# Designing a minibinder for a Devosia DUF4262 protein

An exposed strand edge poses a double chemical problem: its backbone offers hydrogen bonds in a fixed geometry, while its side chains mix oily and charged groups. The target, a DUF4262 domain-containing protein from an unclassified Devosia, presents such an edge beside a helix.

Target sequence, possibly one domain of the protein: MIRFSVSLKKRGLVIPAMPGGYGLPPVAFTIGGAATGHPDLIMYGIAPGLAVPSLENAFSVVKERWPFPNFEFSDQVLAGYDVRFRDVSRSDLLHRTMVLTRAFNLQKKFSQTPLLQVLWPDENGVFPHESGCDAGVAACQRIKGLRN

Starting 94-residue binder: PIALLLLLIDLVLDLQPEFDDVDITIDVEIDDDDDLPKDDLENAIKKLRSAIKKAIKDLKKDDDDDDDDDRRLILFFYFPFGGSDVPVVVKITK

Predicted starting complex, target first:
């Protein structure tokens, strides 16, 4: 049994999302950043009901502030938390998510679109790329083959 | 199941320029064992496209003056792919 959603938000932002299951974490991502001259976004480990609104917020942050350094933070994405934006390569992300690969290729709007992963912290404020992050929080956000 | 997801993404992107003042969410529940025949996928996409366009037209035409709530329509579909019906729920909010 597979469930997924596709959301079209006002002003044309498209957010496919899957709730996860069978050992796979939830995932959601944006389609629309290349048309506006900034990266698209991806978020792992958060269920679609929260991830979709969070990605809307993150898209607005990136639209206003891009470019910025790797691991730049924002408190305007996920209520009550800081998040950090990790620059991820498409090839590493493509190996993890075949749906994402096909979705970007189908649209043909960009050949090498930058992607930012929205990282969220554990209960002690520790992010997945930092020492001491809760193992479950780190594991559901890990992209194989990607080094900082 | 991936083919349906990609066709739905393409459908939503085709609607995007025409309907930038509404929110649309398409939720799908499908068994991962069944492949969906191409003709059935194309027919489902055509039906969804027509129903979504009609629903948005109805939302704009049937404006109730002085309603504080956002206008919302929910469409339910059951597409008979192979051996079982595939439920699709479309939510449209103005």
């Amino acid at each position: 049994m597979i469930r997924f959603s596709v959301s079209l938000k006002k002003r044309g932002l498209v957010i496919p999302a899957m709730p996860g299951g069978y050992g796979l974490p939830p995932v959601a991502f944006t389609i629309g950043g290349a048309a506006t001259g900034h990266p698209d976004l991806i978020m792992y480990g958060i269920a679609p009901g929260l991830a979709v609104p969070s990605l809307e917020n993150a898209f607005s942050v990136v639209k206003e502030r891009w470019p910025f350094p790797n691991f730049e933070f924002s408190d305007q994405v996920l209520a009550g938390y800081d998040v950090r934006f990790r620059d991820v390569s498409r090839s590493d992300l493509l190996h993890r998510t075949m749906v994402l690969t096909r979705a970007f290729n189908l649209q043909k709007k960009f050949s090498q679109t930058p992607l930012l992963q929205v990282l969220w912290p554990d209960e002690n404020g520790v992010f997945p790329h930092e020492s001491g992050c809760d193992a479950g929080v780190a594991a559901c956000q890990r992209i194989k083959g990607l080094r900082n | 199941p991936i083919a349906l997801l990609l066709l739905l993404i393409d459908l939503v992107l085709d609607l995007q320029p025409e309907f930038d003042d509404v929110d649309i969410t398409i939720d799908v529940e499908i068994d991962d064992d069944d492949d969906l025949p191409k003709d059935d996928l194309e027919n489902a996409i055509k039906k969804l496209r027509s129903a979504i366009k009609k629903a948005i037209k109805d939302l704009k035409k049937d404006d109730d003056d002085d309603d504080d709530d956002d206008r919302r329509l929910i469409l339910f579909f059951y597409f008979p792919f192979g051996g079982s019906d595939v439920p699709v729920v479309v939510k449209i909010t103005k």

The binder's first strand pairs with the target's edge, and its first helix lies alongside. All structures and outcomes here are predictions, with no affinity measurements behind them. Each variant is built on and compared with the incumbent, the best design so far.

## The helix and the paired strand

What comes of swapping L to F at position 5, I to F at 26 and E to D at 29? Binder L5 touches target F4, I26 pairs with target V6, and E29 meets target M1 and R3. The calculation has no preference, so the incumbent stays. F5 additionally reaches target V6, P16, A17 and M18, F26 keeps its pairing, and D29 forms a salt bridge with target R3. These added contacts bring no net gain.

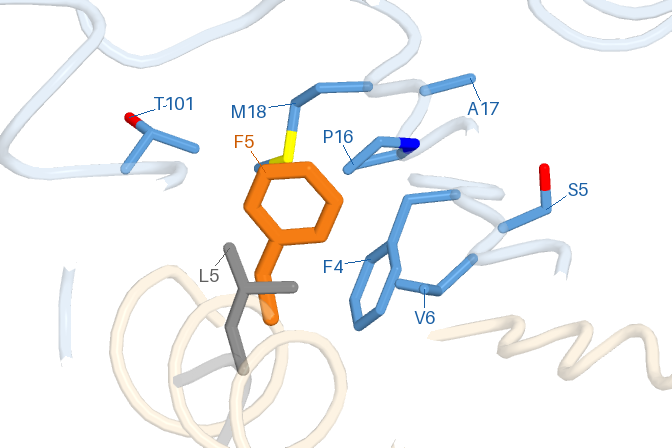
L to F at position 5 near target F4, P16 and M18, with the old side chain gray, the new one orange and the target blue. Only one of the repeated predictions is pictured each time, with dashes for its possible hydrogen bonds; some don't hold up in repeat predictions, and the text doesn't count them.

How about L to I at position 4, I to V at 9 and T to N at 25? In the binder helix, L4 rests on target F4, and I9 on target V6 and P16; the strand's T25 only grazes the target. The variant is disfavored by the calculation. The helix positions keep their partners, and N25 hydrogen-bonds to target S7. The smaller V9 may fill its space less well, but no swap is isolated.

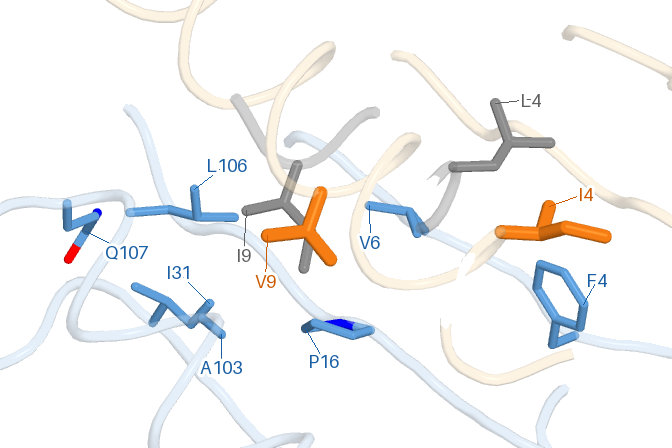
L to I at position 4 and I to V at 9, near target F4, V6 and P16.

What follows from L to M at position 4, D to L at 23 and E to R at 29? Binder L4 touches target F4, D23 lies against target K9 and K10, and E29 against target M1 and R3. The calculation strongly disfavors this variant and finds no reliable binding arrangement. Removing two acids beside positive target residues, and adding a positive charge there, plausibly contributes.

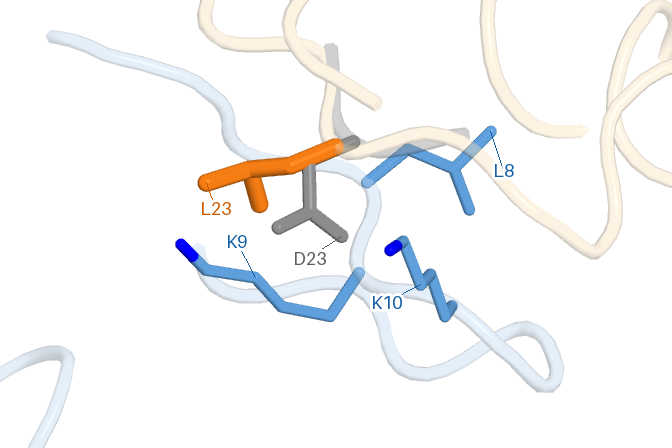
D to L at position 23, overlaid on the earlier pose near target K9 and K10.

## The helix face and nearby strand

Consider L to H at position 6, D to I at 10 and V to D at 12: what happens? Binder L6 contacts target R102 and A103, D10 brushes target L106, and V12 nestles against target V6, L8 and V14. This combination is heavily disfavored, and its placement becomes uncertain. Burying an acid among the oily neighbors of position 12 is one likely cost.

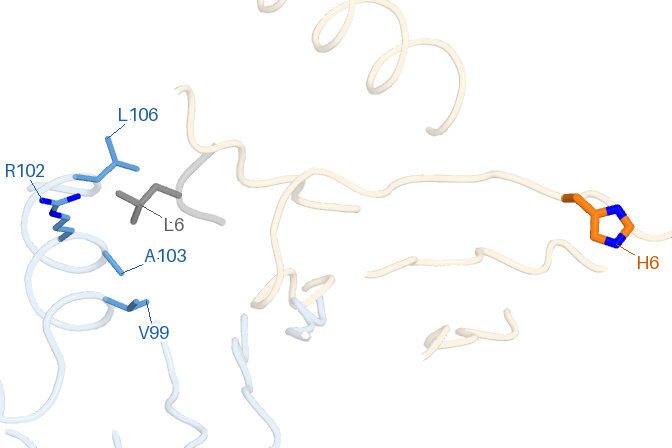
L to H at position 6, overlaid on the earlier pose near target R102 and A103.

How does the binder fare with F to L at position 19, V to I at 22 and V to N at 28? Its loop residues F19 and V22 scarcely reach the target, while V28 pairs with and leans on target F4. The calculation disfavors the variant by a wide margin, yielding no dependable pose. Polar asparagine may suit the aromatic neighbor poorly, though the loop swaps could also matter.

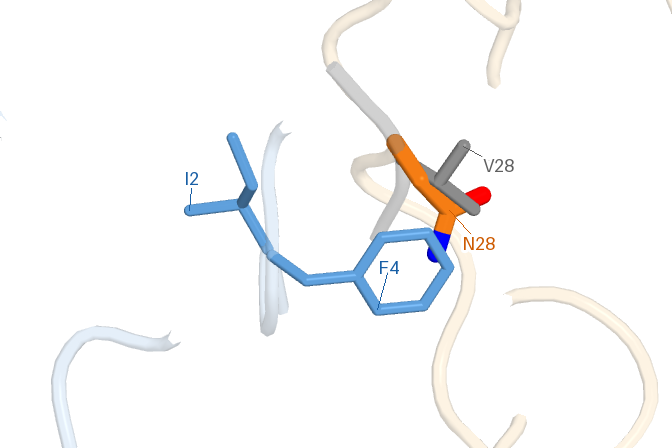
V to N at position 28, near target I2 and F4.

What does I to D at position 9 do alone? Binder I9 sits against target V6 and P16. The swap is strongly disfavored by the calculation, with no convincing complex. Aspartate probably pays to shed water without finding a compensating partner in this nonpolar patch.

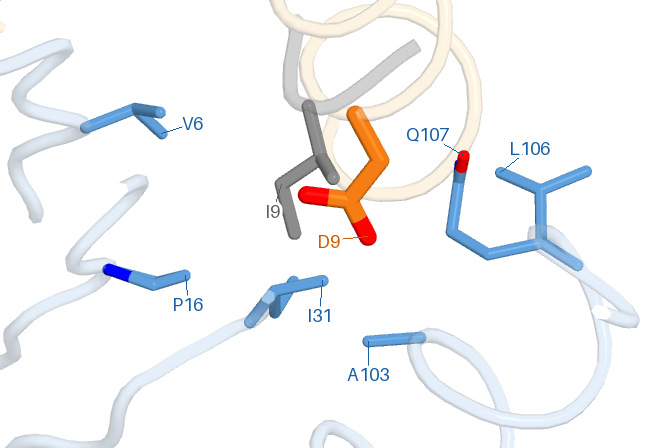
I to D at position 9, overlaid on the earlier pose near target V6 and P16.

What about I to M at position 2, Q to D at 16 and V to A at 28? Binder I2 touches target V99, Q16 touches target L8 and hydrogen-bonds to the target's G12 backbone, and V28 meets target F4. The calculation disfavors the result. M2 and A28 retain their partners, but D16 loses steady contact, perhaps because it is shorter and cannot donate that hydrogen bond. The smaller A28 may share responsibility.

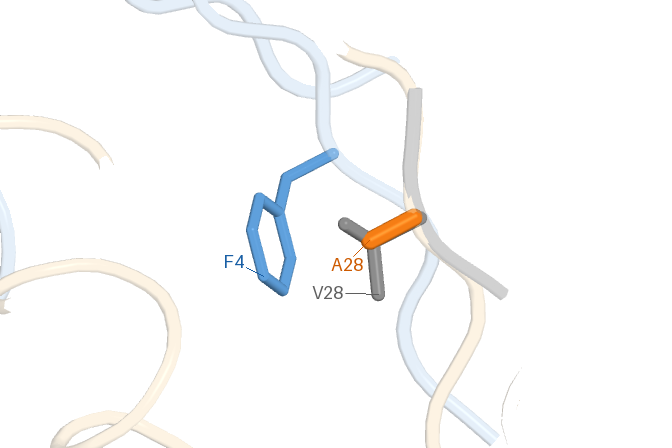
V to A at position 28, beside target F4.

## The strand edge and adjoining surfaces

Does E to D at position 29 matter by itself? Binder E29 lies against target M1 and R3. The variant is neither favored nor disfavored, and is set aside. D29 keeps both neighbors and adds a salt bridge to target R3, whose exposure to water may limit its value.

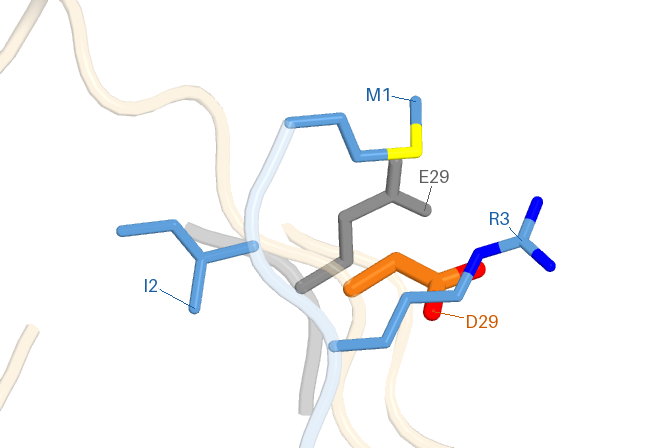
E to D at position 29, beside target M1 and R3.

What results from L to Q at position 6, L to N at 8 and I to L at 26? Binder L6 contacts target R102 and A103, L8 touches target F4, and I26 pairs with target V6. The calculation sharply disfavors this variant and cannot settle its placement. Two polar amides probably weaken the helix's oily face, though their effects cannot be separated from the strand swap.

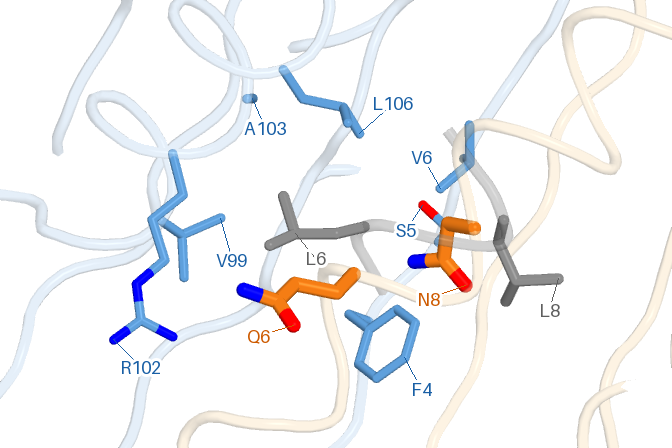
L to Q at position 6 and L to N at 8, overlaid on the earlier pose near target F4, R102 and A103.

Where do Q to R at position 16, D to V at 27 and E to D at 29 lead? Binder Q16 meets target L8 and G12, D27 skims target F4 and S5, and E29 touches target M1 and R3. Favored by the calculation, this variant becomes the incumbent, carrying all three swaps forward. R16 adds contact with target V14 and hydrogen-bonds to the backbones of both target G12 and I31. V27 rests on target R3, with which D29 forms a salt bridge. Since D29 alone changes little, arginine's reach or valine's preference for strands may explain the gain.

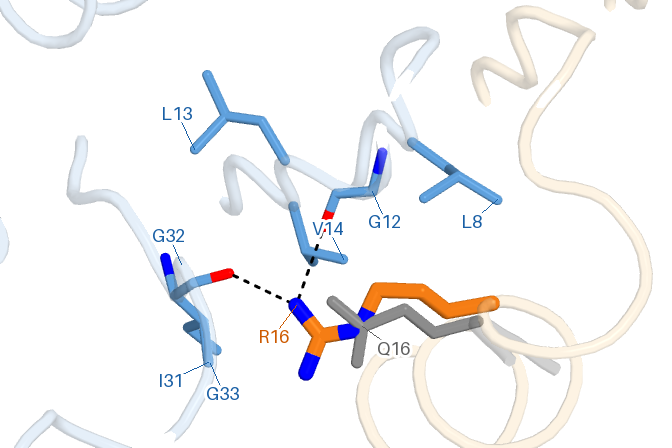
Q to R at position 16, near target G12, V14 and I31.

## The loops and helix contacts

What happens with L to V at position 6, V to Q at 22 and D to L at 32? Binder L6 now touches target A103, V22 makes only glancing contact, and D32 hydrogen-bonds to target Y22. The variant is strongly disfavored. V6 instead meets target R102 and L106, Q22 stays peripheral, and L32 touches target I2 and bonds to target Y22 through its backbone. Binder L4 and L8 both lose target F4, suggesting a shifted helix.

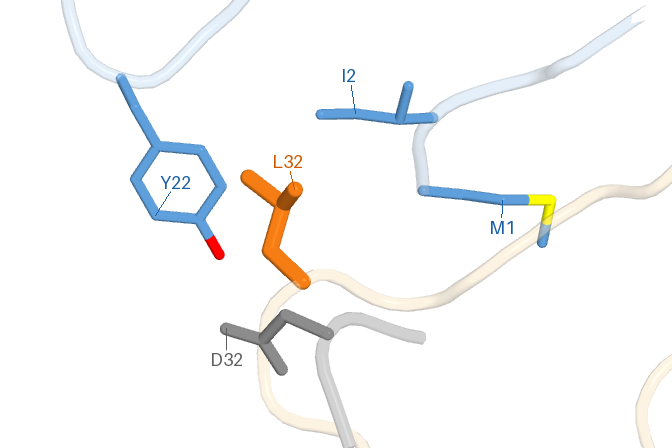
D to L at position 32, near target I2 and Y22.

How do V to A at position 12, V to I at 27 and D to E at 31 compare? Binder V12 contacts target V6, L8 and V14, V27 touches target R3, and D31 hardly reaches target M1. The calculation is indifferent, and the incumbent remains. A12 retains only target V14, I27 keeps target R3, and E31 hydrogen-bonds to the target's M1 backbone. Losses and gains may cancel.

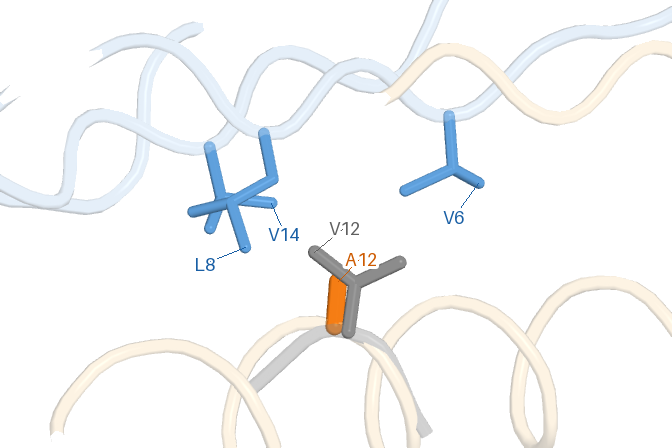
V to A at position 12, near target V6, L8 and V14.

What does L to F at position 5 do on its own? In the incumbent, L5 touches target F4, M18 and L100. The calculation favors the swap, which is carried forward. F5 gives up target L100 but spans target F4, V6, P16, A17 and M18, so the broad ring probably fills this hydrophobic surface better. Its earlier appearance without benefit may reflect the accompanying F26 or the different background.

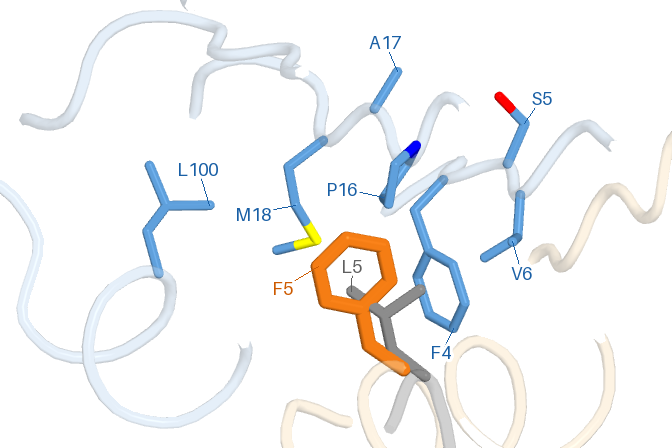
L to F at position 5, near target F4, V6, P16, A17 and M18.

And L to M at position 6? Binder L6 currently leans on target R102. The calculation rates the two about equally, leaving the incumbent in place. M6 also reaches target A103 and L106, but methionine's greater flexibility may offset the added contact.

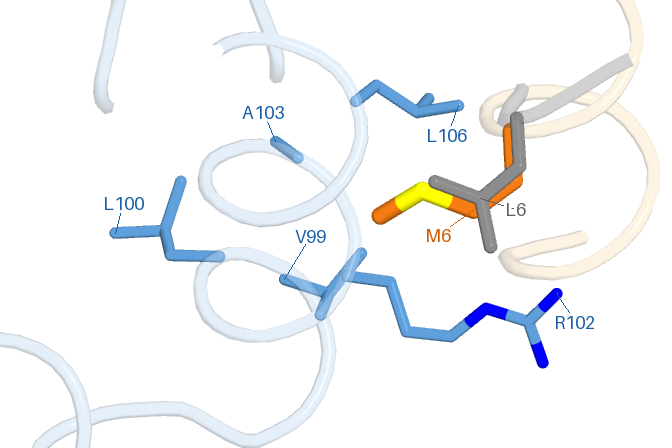
L to M at position 6, near target R102, A103 and L106.

What if L to M at position 6 comes with I to V at 24 and T to D at 25? Binder L6 touches target R102, I24 pairs with target L8, and T25 grazes target V6 and S7. This variant is favored by the calculation and becomes the incumbent. M6 contacts target V99, R102 and A103, while V24 preserves the pairing. D25 hydrogen-bonds to target S7 and forms a salt bridge with target K9. With M6 neutral alone, these polar contacts are a plausible explanation, though no variant isolates them.

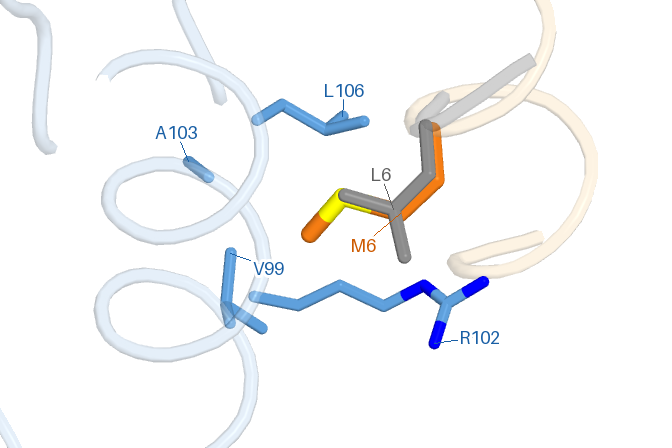
L to M at position 6, near target V99, R102 and A103.

## What this target wants

That last variant is the overall best, strongly favored over the start and with a confidently predicted interface.

Its sequence: PIALFMLLIDLVLDLRPEFDDVDVDIVVDIDDDDDLPKDDLENAIKKLRSAIKKAIKDLKKDDDDDDDDDRRLILFFYFPFGGSDVPVVVKITK

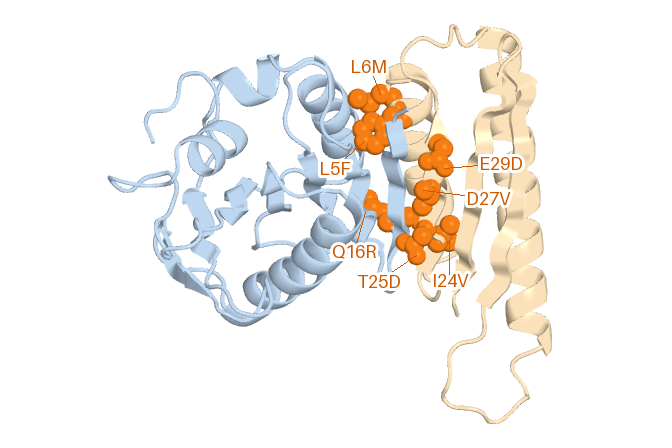
The final complex, with the target pale blue, the binder pale orange and side chains changed from the start as orange spheres.

The predictions favor a binder strand whose positions 24, 26, 28 and 30 pair with target L8, V6, F4 and I2. Acids at binder positions 23, 25 and 29 complement target K10, K9 and R3, with valine at 27 also against R3.

On the binder helix, they favor hydrophobic residues at 4 and 8 against target F4, phenylalanine at 5 reaching target P16 and M18, and isoleucine at 9. Position 6 accepts leucine or methionine, position 12 suits a small nonpolar residue, and arginine at 16 reaches the target backbone.

The clearest thing to avoid is an acid at binder position 9. Evidence from combined swaps also cautions against polar residues at 6, 8, 12 and 28, an acid at 16, and replacing the acids that face the target's positive edge.